One arginine stands out on this face of the bacterial small ribosomal subunit protein uS15. Our starting minibinder, 70 residues long, meets it with a salt bridge, a hydrogen bond and an aromatic ring all at once. Nothing here has been made or tested in a lab, so every structure and binding effect is a prediction.

The target: MPYTGSKQEAIETLQNHEFDTGSTEVQIGVLTTRIVHLTEHLREHKHDHHSRRGLLKLVGKRGSLLRYLREKNPDRYSQVVTTLELRR

The starting binder: DDVDDIVIDDNIGVLRTLIEIAKESDDGPEDLKKFKEYLREFIDYIKDQTDSPYYRRELAELRRRIAELQ

Folding the sequences together gives this model.
């Protein structure tokens, strides 16, 4: 099976040096937006099992990136957490 | 070892929404069982973020609500 372009793009994004260093915070923001959107989607589409499973994966990935950011740059971690609260 | 309370509260909010969705769903027994397993996994993820007795008590209550889903 040939791999999709989105998988290849994800791999290349993670391998970029400067982008990888700055992309953790961007990924956390993108995941937060997706979590909000998917939660709202599920209010209207309650029986969508794939979306339920997808939401848990997104929350898990966001948590892993937050732990990574906390370990690598505690000041940036604090800024991101504050930003997440302000967007609520 | 504690994550900021803001993050923990947000994760619990998502969990509460998912429990309400499951409660209103008419899933078959196997689909519900799989969803309960995922919800318990999410509880464990949140528990790992904090040692707070307050959050542990709240998560224990949510675990009981998950067990009661039909």
């Amino acid at each position: 099976m040939p791999y999709t372009g989105s998988k290849q793009e994800a791999i290349e994004t993670l391998q970029n040096h400067e982008f990888d260093t700055g992309s953790t915070e961007v990924q956390i923001g993108v995941l937060t937006t997706r979590i909000v959107h998917l939660t709202e989607h599920l209010r209207e589409h309650k029986h969508d099992h794939h979306s339920r499973r997808g939401l848990l994966k997104l929350v898990g990935k966001r948590g892993s990136l937050l732990r990574y950011l906390r370990e690598k740059n505690p000041d940036r971690y604090s800024q991101v957490v504050t930003t997440l609260e302000l967007r609520r | 070892d504690d994550v900021d309370d803001i993050v923990i509260d947000d994760n619990i909010g998502v969990l509460r929404t998912l429990i309400e969705i499951a409660k209103e769903s008419d899933d078959g027994p196997e689909d519900l069982k799989k969803f309960k397993e995922y919800l318990r996994e999410f509880i464990d993820y949140i528990k790992d973020q904090t040692d707070s007795p307050y959050y542990r008590r709240e998560l224990a209550e949510l675990r009981r609500r998950i067990a009661e889903l039909q």

That arginine is the target's Arg52. Nearby lies a nonpolar strip of Leu42, Leu55, Leu56 and Val59, bordered by more basic residues. The binder covers the site with its first two helices and the loop between them. Each design mutates the running best, initially the starting binder, and is compared with it.

## Design 1: F35E

F35E, in helix 2, is predicted to be tolerated, with no real gain. The binder's Phe35 rests against the target's Arg52, whereas glutamate only grazes it and forms no salt bridge. Binder Asp31 also slips off the target's His49. The running best stays.

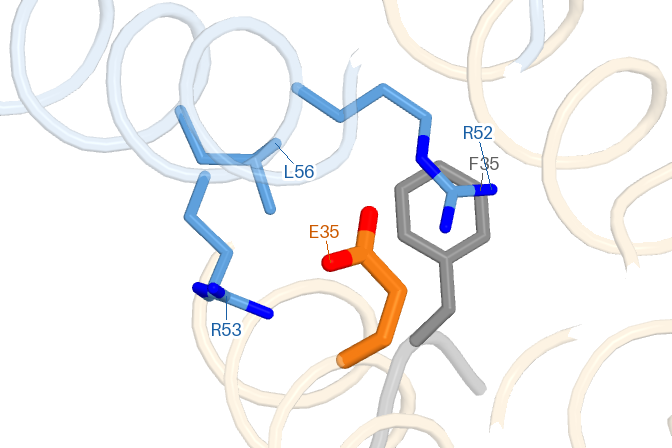
F35E beside the target's Arg52, Arg53 and Leu56, with the old side chain gray, the new one orange and target residues blue. Here and below, any dashes link polar atoms that lie close in one sampled model; only those that persist from model to model count as bonds in the text.

## Design 2: E24D

E24D, in helix 1, leaves predicted binding about the same. The shorter aspartate keeps both the packing and the salt bridge with the target's Lys46, though binder Ser25 loses its hydrogen bond to Arg52. Either acid seems to serve, and Glu24 remains.

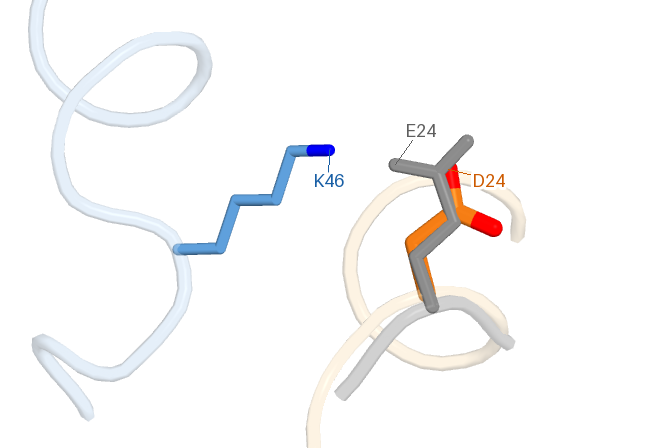
E24D with the target's Lys46.

## Design 3: L18Y

With L18Y, the binder is predicted to bind worse. Its Leu18, in helix 1, sits against the target's Leu55 and Leu56. The tyrosine version has no reliable placement, but a bulky ring with a polar tip is plausibly a poor match for those leucines.

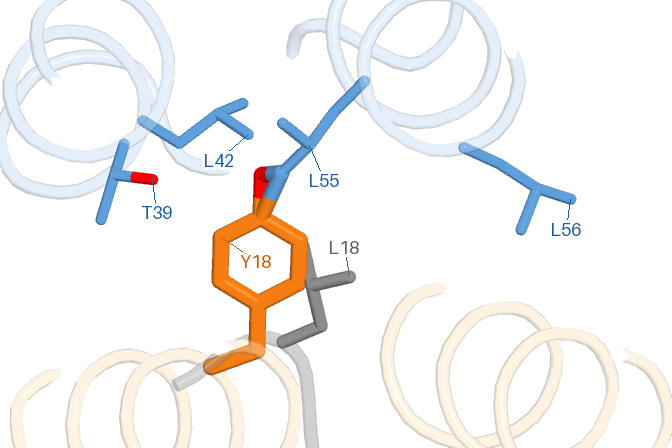
L18Y among the target's Thr39, Leu42, Leu55 and Leu56.

## Design 4: V7I and I21D

V7I and I21D, both in helix 1, come out behind in the prediction. Binder Val7 touches the target's Leu66, while Ile21 lies against its Leu42 and Lys46. The new complex is too uncertain to read. Putting a charge beside a leucine looks the riskier change, but the effects cannot be separated.

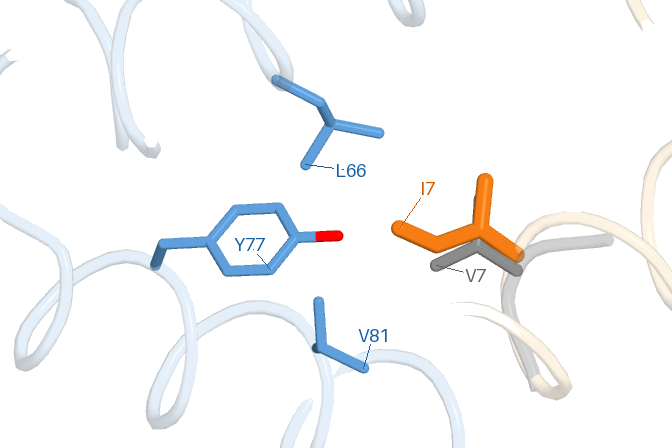
V7I near the target's Leu66, Tyr77 and Val81, with the variant laid onto the earlier pose.

## Design 5: D4L and E24I

The pair D4L and E24I is predicted to be damaging. Binder Asp4, in the N-terminal loop, only brushes the target's Tyr77, but Glu24 makes a salt bridge to Lys46 that isoleucine cannot. That loss, or the removal of acids facing a basic target, may be responsible; there is no dependable structure to check.

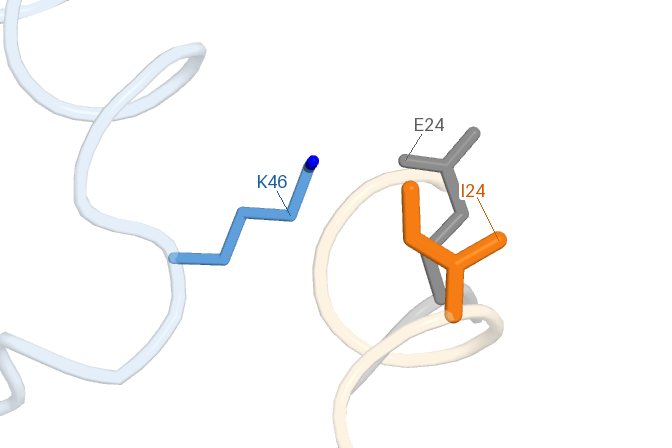
E24I next to the target's Lys46.

## Design 6: I6H and N11W

Combining I6H and N11W in helix 1 gives a design predicted to bind worse. Binder Ile6 nestles against the target's Val81 and Glu85, and Asn11 skims its Val59 and Arg62. Histidine makes the first spot more polar, and tryptophan may crowd the second, though the new arrangement is unresolved.

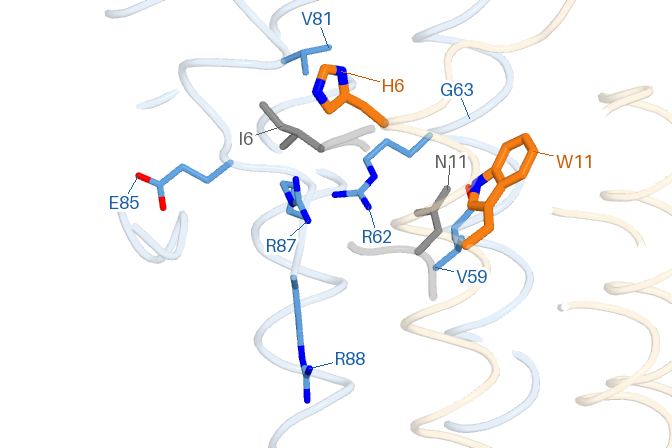
I6H and N11W with the target's Val59, Arg62, Gly63, Val81, Glu85, Arg87 and Arg88.

## Design 7: L39F

L39F, in helix 2, comes out level in the prediction. Leucine and phenylalanine alike hardly reach the target's Leu56. Binder Ile21 and Ser25 gain contacts with the target's Arg43 and Lys46, respectively, while Tyr38 leaves Leu56. Leu39 stays in the running best.

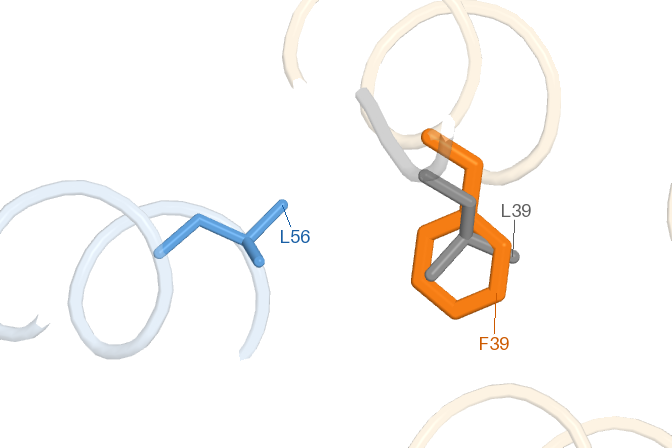
L39F near the target's Leu56.

## Design 8: D26E and D31S

D26E and D31S together make little predicted difference. In the connecting loop, binder Asp26 hydrogen-bonds to the target's His47, a contact glutamate gives up. In helix 2, Ser31 replaces aspartate's packing on the target's His49 with a hydrogen bond. Binder Ser25 also lets go of Arg52. These polar contacts seem negotiable, and neither mutation is kept.

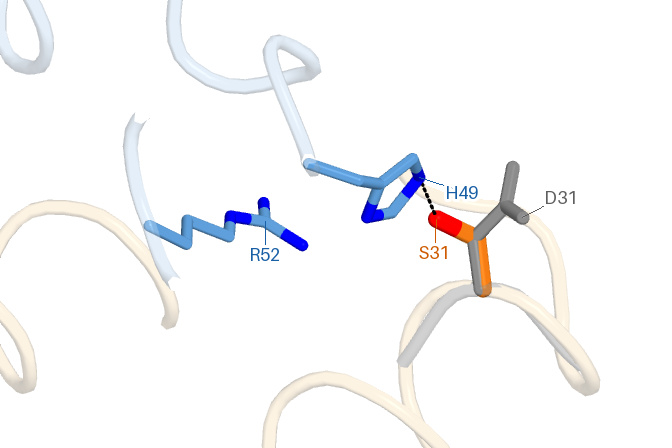
D31S with the target's His49 and Arg52, the old binder laid onto the new pose.

## Design 9: F35K

F35K is predicted to be damaging. It replaces the helix 2 ring lying on the target's Arg52 with a positive charge, and no trustworthy complex emerges. Since glutamate is tolerated here, repulsion is a likelier cause than loss of the ring.

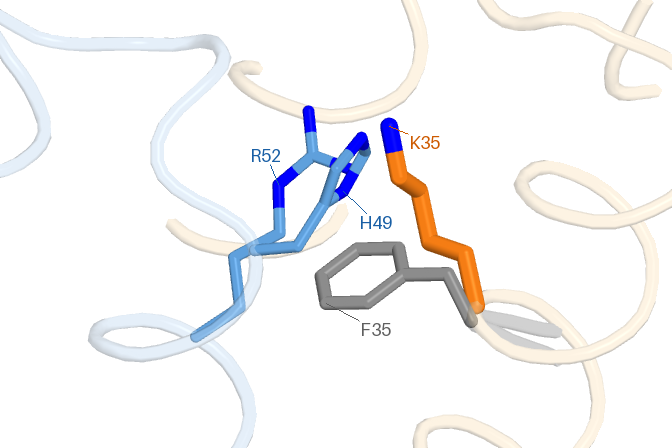
F35K by the target's His49 and Arg52, with the variant laid onto the earlier pose.

## Design 10: I21V and D27Q

I21V with D27Q comes out roughly even in the prediction. Valine trims the helix 1 side chain facing the target's Leu42 and Lys46, and glutamine removes the loop charge that pairs with its Arg52. The binder's placement is uncertain, so this is weak evidence that either contact is dispensable. Neither mutation carries forward.

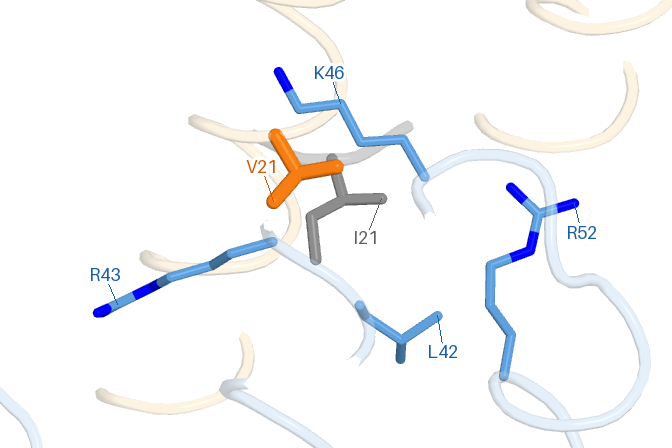
I21V with the target's Leu42, Arg43, Lys46 and Arg52.

## Design 11: L18M and K34E

L18M and K34E are predicted to bind far better together, and both enter the running best. In helix 1, the flexible Met18 keeps the target's Leu55 and trades Leu56 for Leu42. In helix 2, Lys34 has no lasting target contact, while Glu34 just reaches the target's Arg53. Binder Asp4 also gains a hydrogen bond to Tyr77. Reversing a charge near so many arginines could help even without a salt bridge, but this design cannot divide the credit.

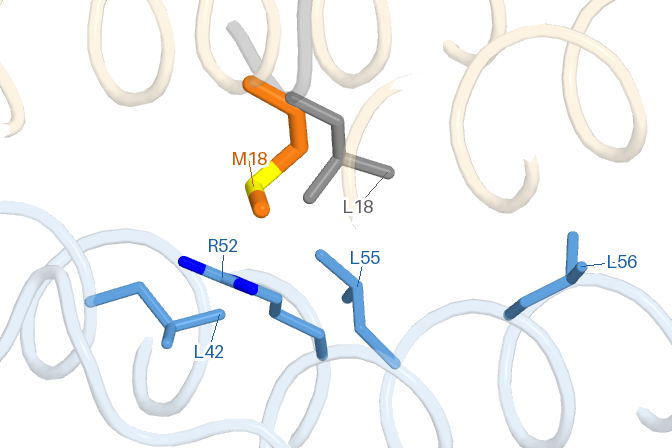
L18M among the target's Leu42, Arg52, Leu55 and Leu56.

## Design 12: D4Y and F42H

D4Y and F42H fall behind in the prediction. The binder's Tyr4 abandons the loop's contact with the target's Tyr77. In helix 2, binder Phe42 covers the target's Leu56 and Val59, but the smaller, more polar histidine holds only Leu56. Either loss could matter, and a new salt bridge from binder Asp5 to Arg70 does not appear to compensate.

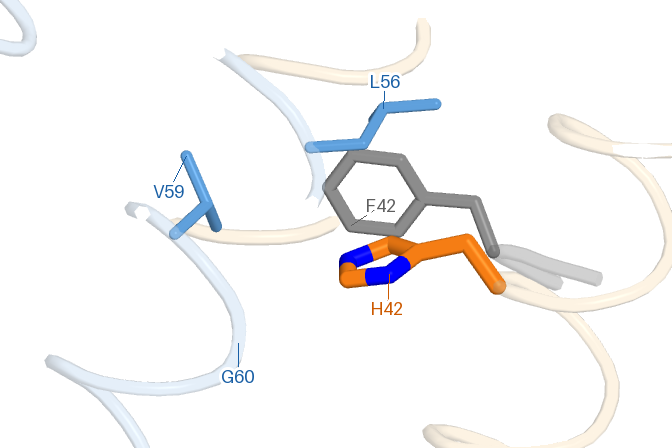
F42H with the target's Leu56, Val59 and Gly60, the old binder laid onto the new pose.

## Design 13: I21L and D31E

With I21L and D31E, the design is predicted to bind far worse. In the running best, Ile21 in helix 1 fits against the target's Leu42, Arg43 and Lys46, and Asp31 in helix 2 leans on His49. Both mutations preserve chemistry while changing shape, so fit may be the problem, although no convincing structure is available to show it.

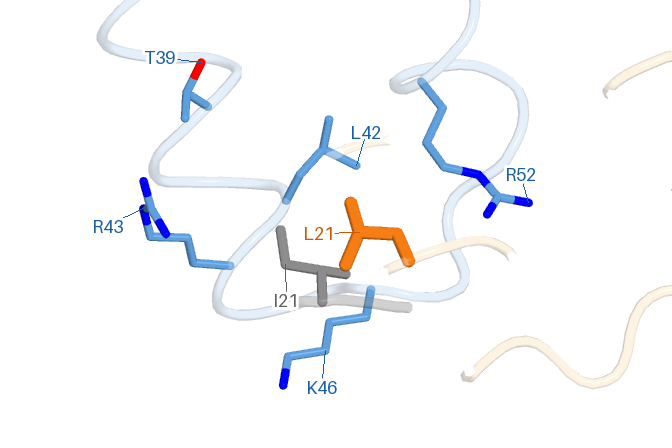
I21L with the target's Thr39, Leu42, Arg43, Lys46 and Arg52.

## Design 14: D10S and I21L

D10S and I21L, both in helix 1, are predicted to be damaging. Ser10 reduces the binder's salt bridge with the target's Arg62 to a hydrogen bond. Leu21 keeps the target's Leu42 but misses Arg43 and Lys46. Isoleucine's branching close to the backbone, which valine shares, may suit this spot better, though leucine never appears as a lone mutation.

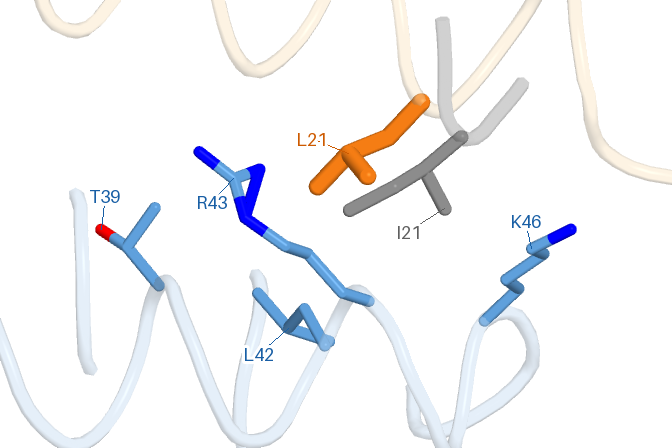
I21L beside the target's Thr39, Leu42, Arg43 and Lys46.

## Design 15: L39I

L39I comes out far ahead in the prediction and joins the running best. Leu39, in the binder's helix 2, has no persistent target contact at this stage, and isoleucine merely grazes the target's Leu56, too little to explain the gain.

The whole binder shifts, however. Its Ile6 moves from the target's Glu85 to Leu86, and its Val7 gains Gly63 and Arg67, while hydrogen bonds to Tyr77 and Arg62 disappear. Isoleucine may alter how the binder's helices sit together, reseating helix 1.

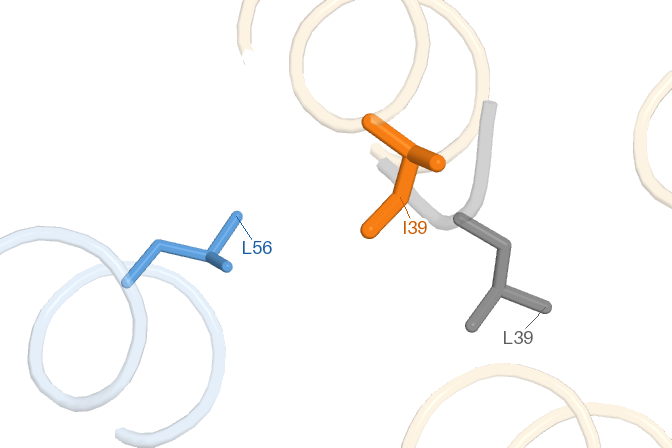
L39I near the target's Leu56.

## Design 16: M18L

M18L, which restores the original helix 1 residue, is predicted to bind better and becomes the running best. Both side chains touch the target's Arg52, Leu55 and Leu56, and some contacts elsewhere are lost, so contacts do not explain the gain. Leucine may pay less for being held still. The result also hints that K34E drove the improvement in design 11, though the binder has changed since.

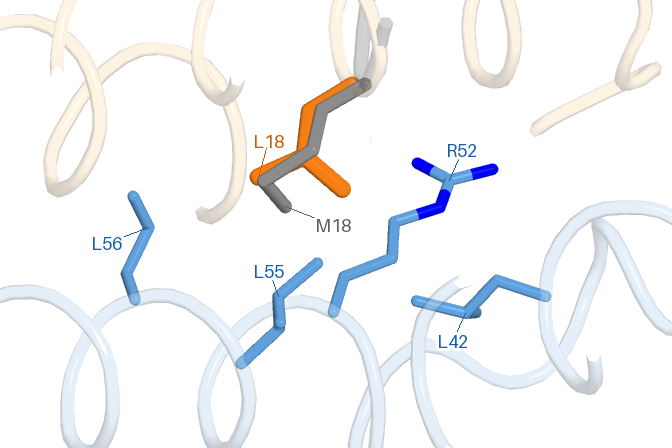
M18L among the target's Leu42, Arg52, Leu55 and Leu56.

## Design 17: F35L and Y38F

F35L plus Y38F, both in helix 2, is predicted to be highly damaging. Yet binder Leu35 still meets the target's Arg52, and Phe38 still meets Arg53 and Leu56. The contacts leave the drop unexplained. Glutamate's earlier tolerance at position 35 casts some suspicion on the missing tyrosine hydroxyl.

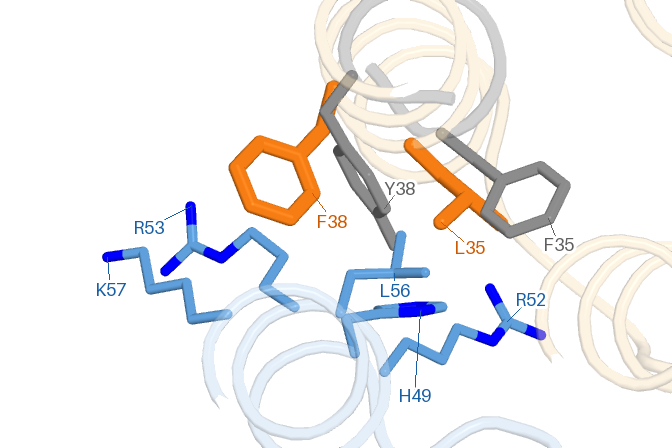
Y38F and F35L with the target's His49, Arg52, Arg53, Leu56 and Lys57.

## Design 18: D10E and A22K

D10E and A22K, in helix 1, come out far behind in the prediction. Binder Glu10 keeps the salt bridge to the target's Arg62 and adds one to Arg88. But where Ala22 lightly touches the target's Arg52, lysine brings a like charge close, and binder Leu18 loses that arginine. Repulsion is the likelier cause, echoing F35K, though binder Ile6 and Val7 also lose contacts.

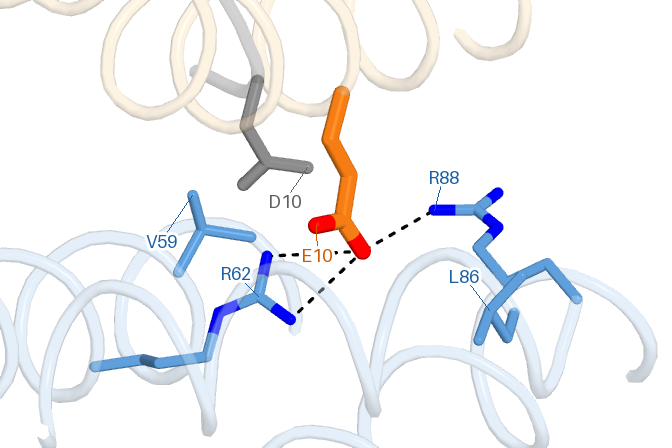
D10E with the target's Val59, Arg62, Leu86 and Arg88.

## Design 19: S25H and Y38F

The binder carrying S25H and Y38F is predicted to bind far worse. In the loop, His25 stays against the target's Lys46 but lacks serine's hydrogen bond to Arg52. In helix 2, Phe38 keeps the target's Leu56 and switches from Arg53 to Arg52. The binder shifts, pulling its Leu18 off Arg52 and Leu56. Both designs containing Y38F fare badly, though neither isolates it.

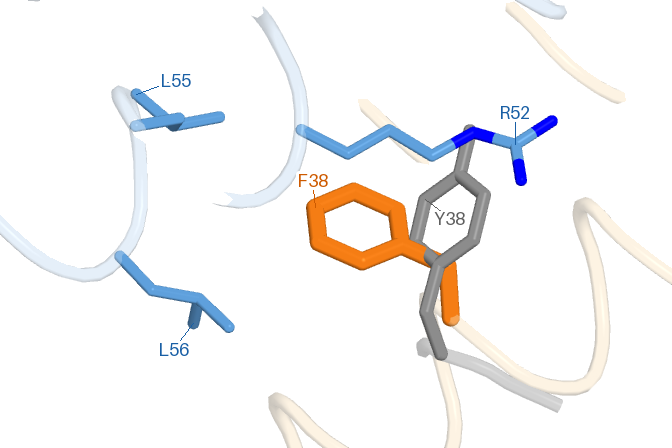
Y38F with the target's Arg52, Leu55 and Leu56, the old binder laid onto the new pose.

## What this target wants

The best binder overall is design 16, which differs from the start only by K34E and L39I. It is predicted to bind far better, with a confidently modelled interface.

Its sequence: DDVDDIVIDDNIGVLRTLIEIAKESDDGPEDLKEFKEYIREFIDYIKDQTDSPYYRRELAELRRRIAELQ

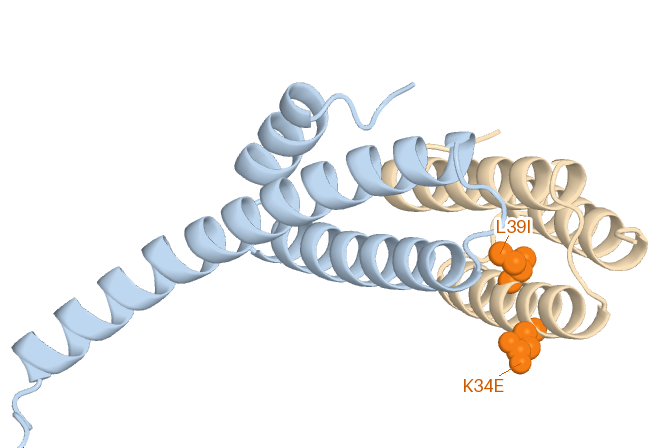
The final complex, with the target pale blue, the binder pale orange and side chains that differ from the start as orange spheres.

The predictions favor a nonpolar center. Binder Val14, Leu18, Ile21, Tyr38 and Phe42 cover the target's leucine-rich strip, while Ile6 and Val7 extend the contact to its Val81, Leu86 and Leu66. Leucine is preferred at position 18 and, more tentatively, isoleucine at 21 and tyrosine at 38. Isoleucine at 39 is favored despite hardly touching the target.

Around that center, the predictions favor acids facing the target's basic residues: Asp5 with Arg70, Asp9 with Arg88, Asp10 with Arg62, Glu or Asp at 24 with Lys46, and Asp27 with Arg52. Binder Ser25 and Phe35 complete the setting around Arg52, and Glu34 probably suits the positive surroundings.

They weigh against lysine near the target's Arg52, tyrosine at binder position 18 and, less certainly, polar replacements in the nonpolar contacts. Even conservative swaps deserve care, since some of the largest predicted changes, in both directions, follow small differences in side-chain shape.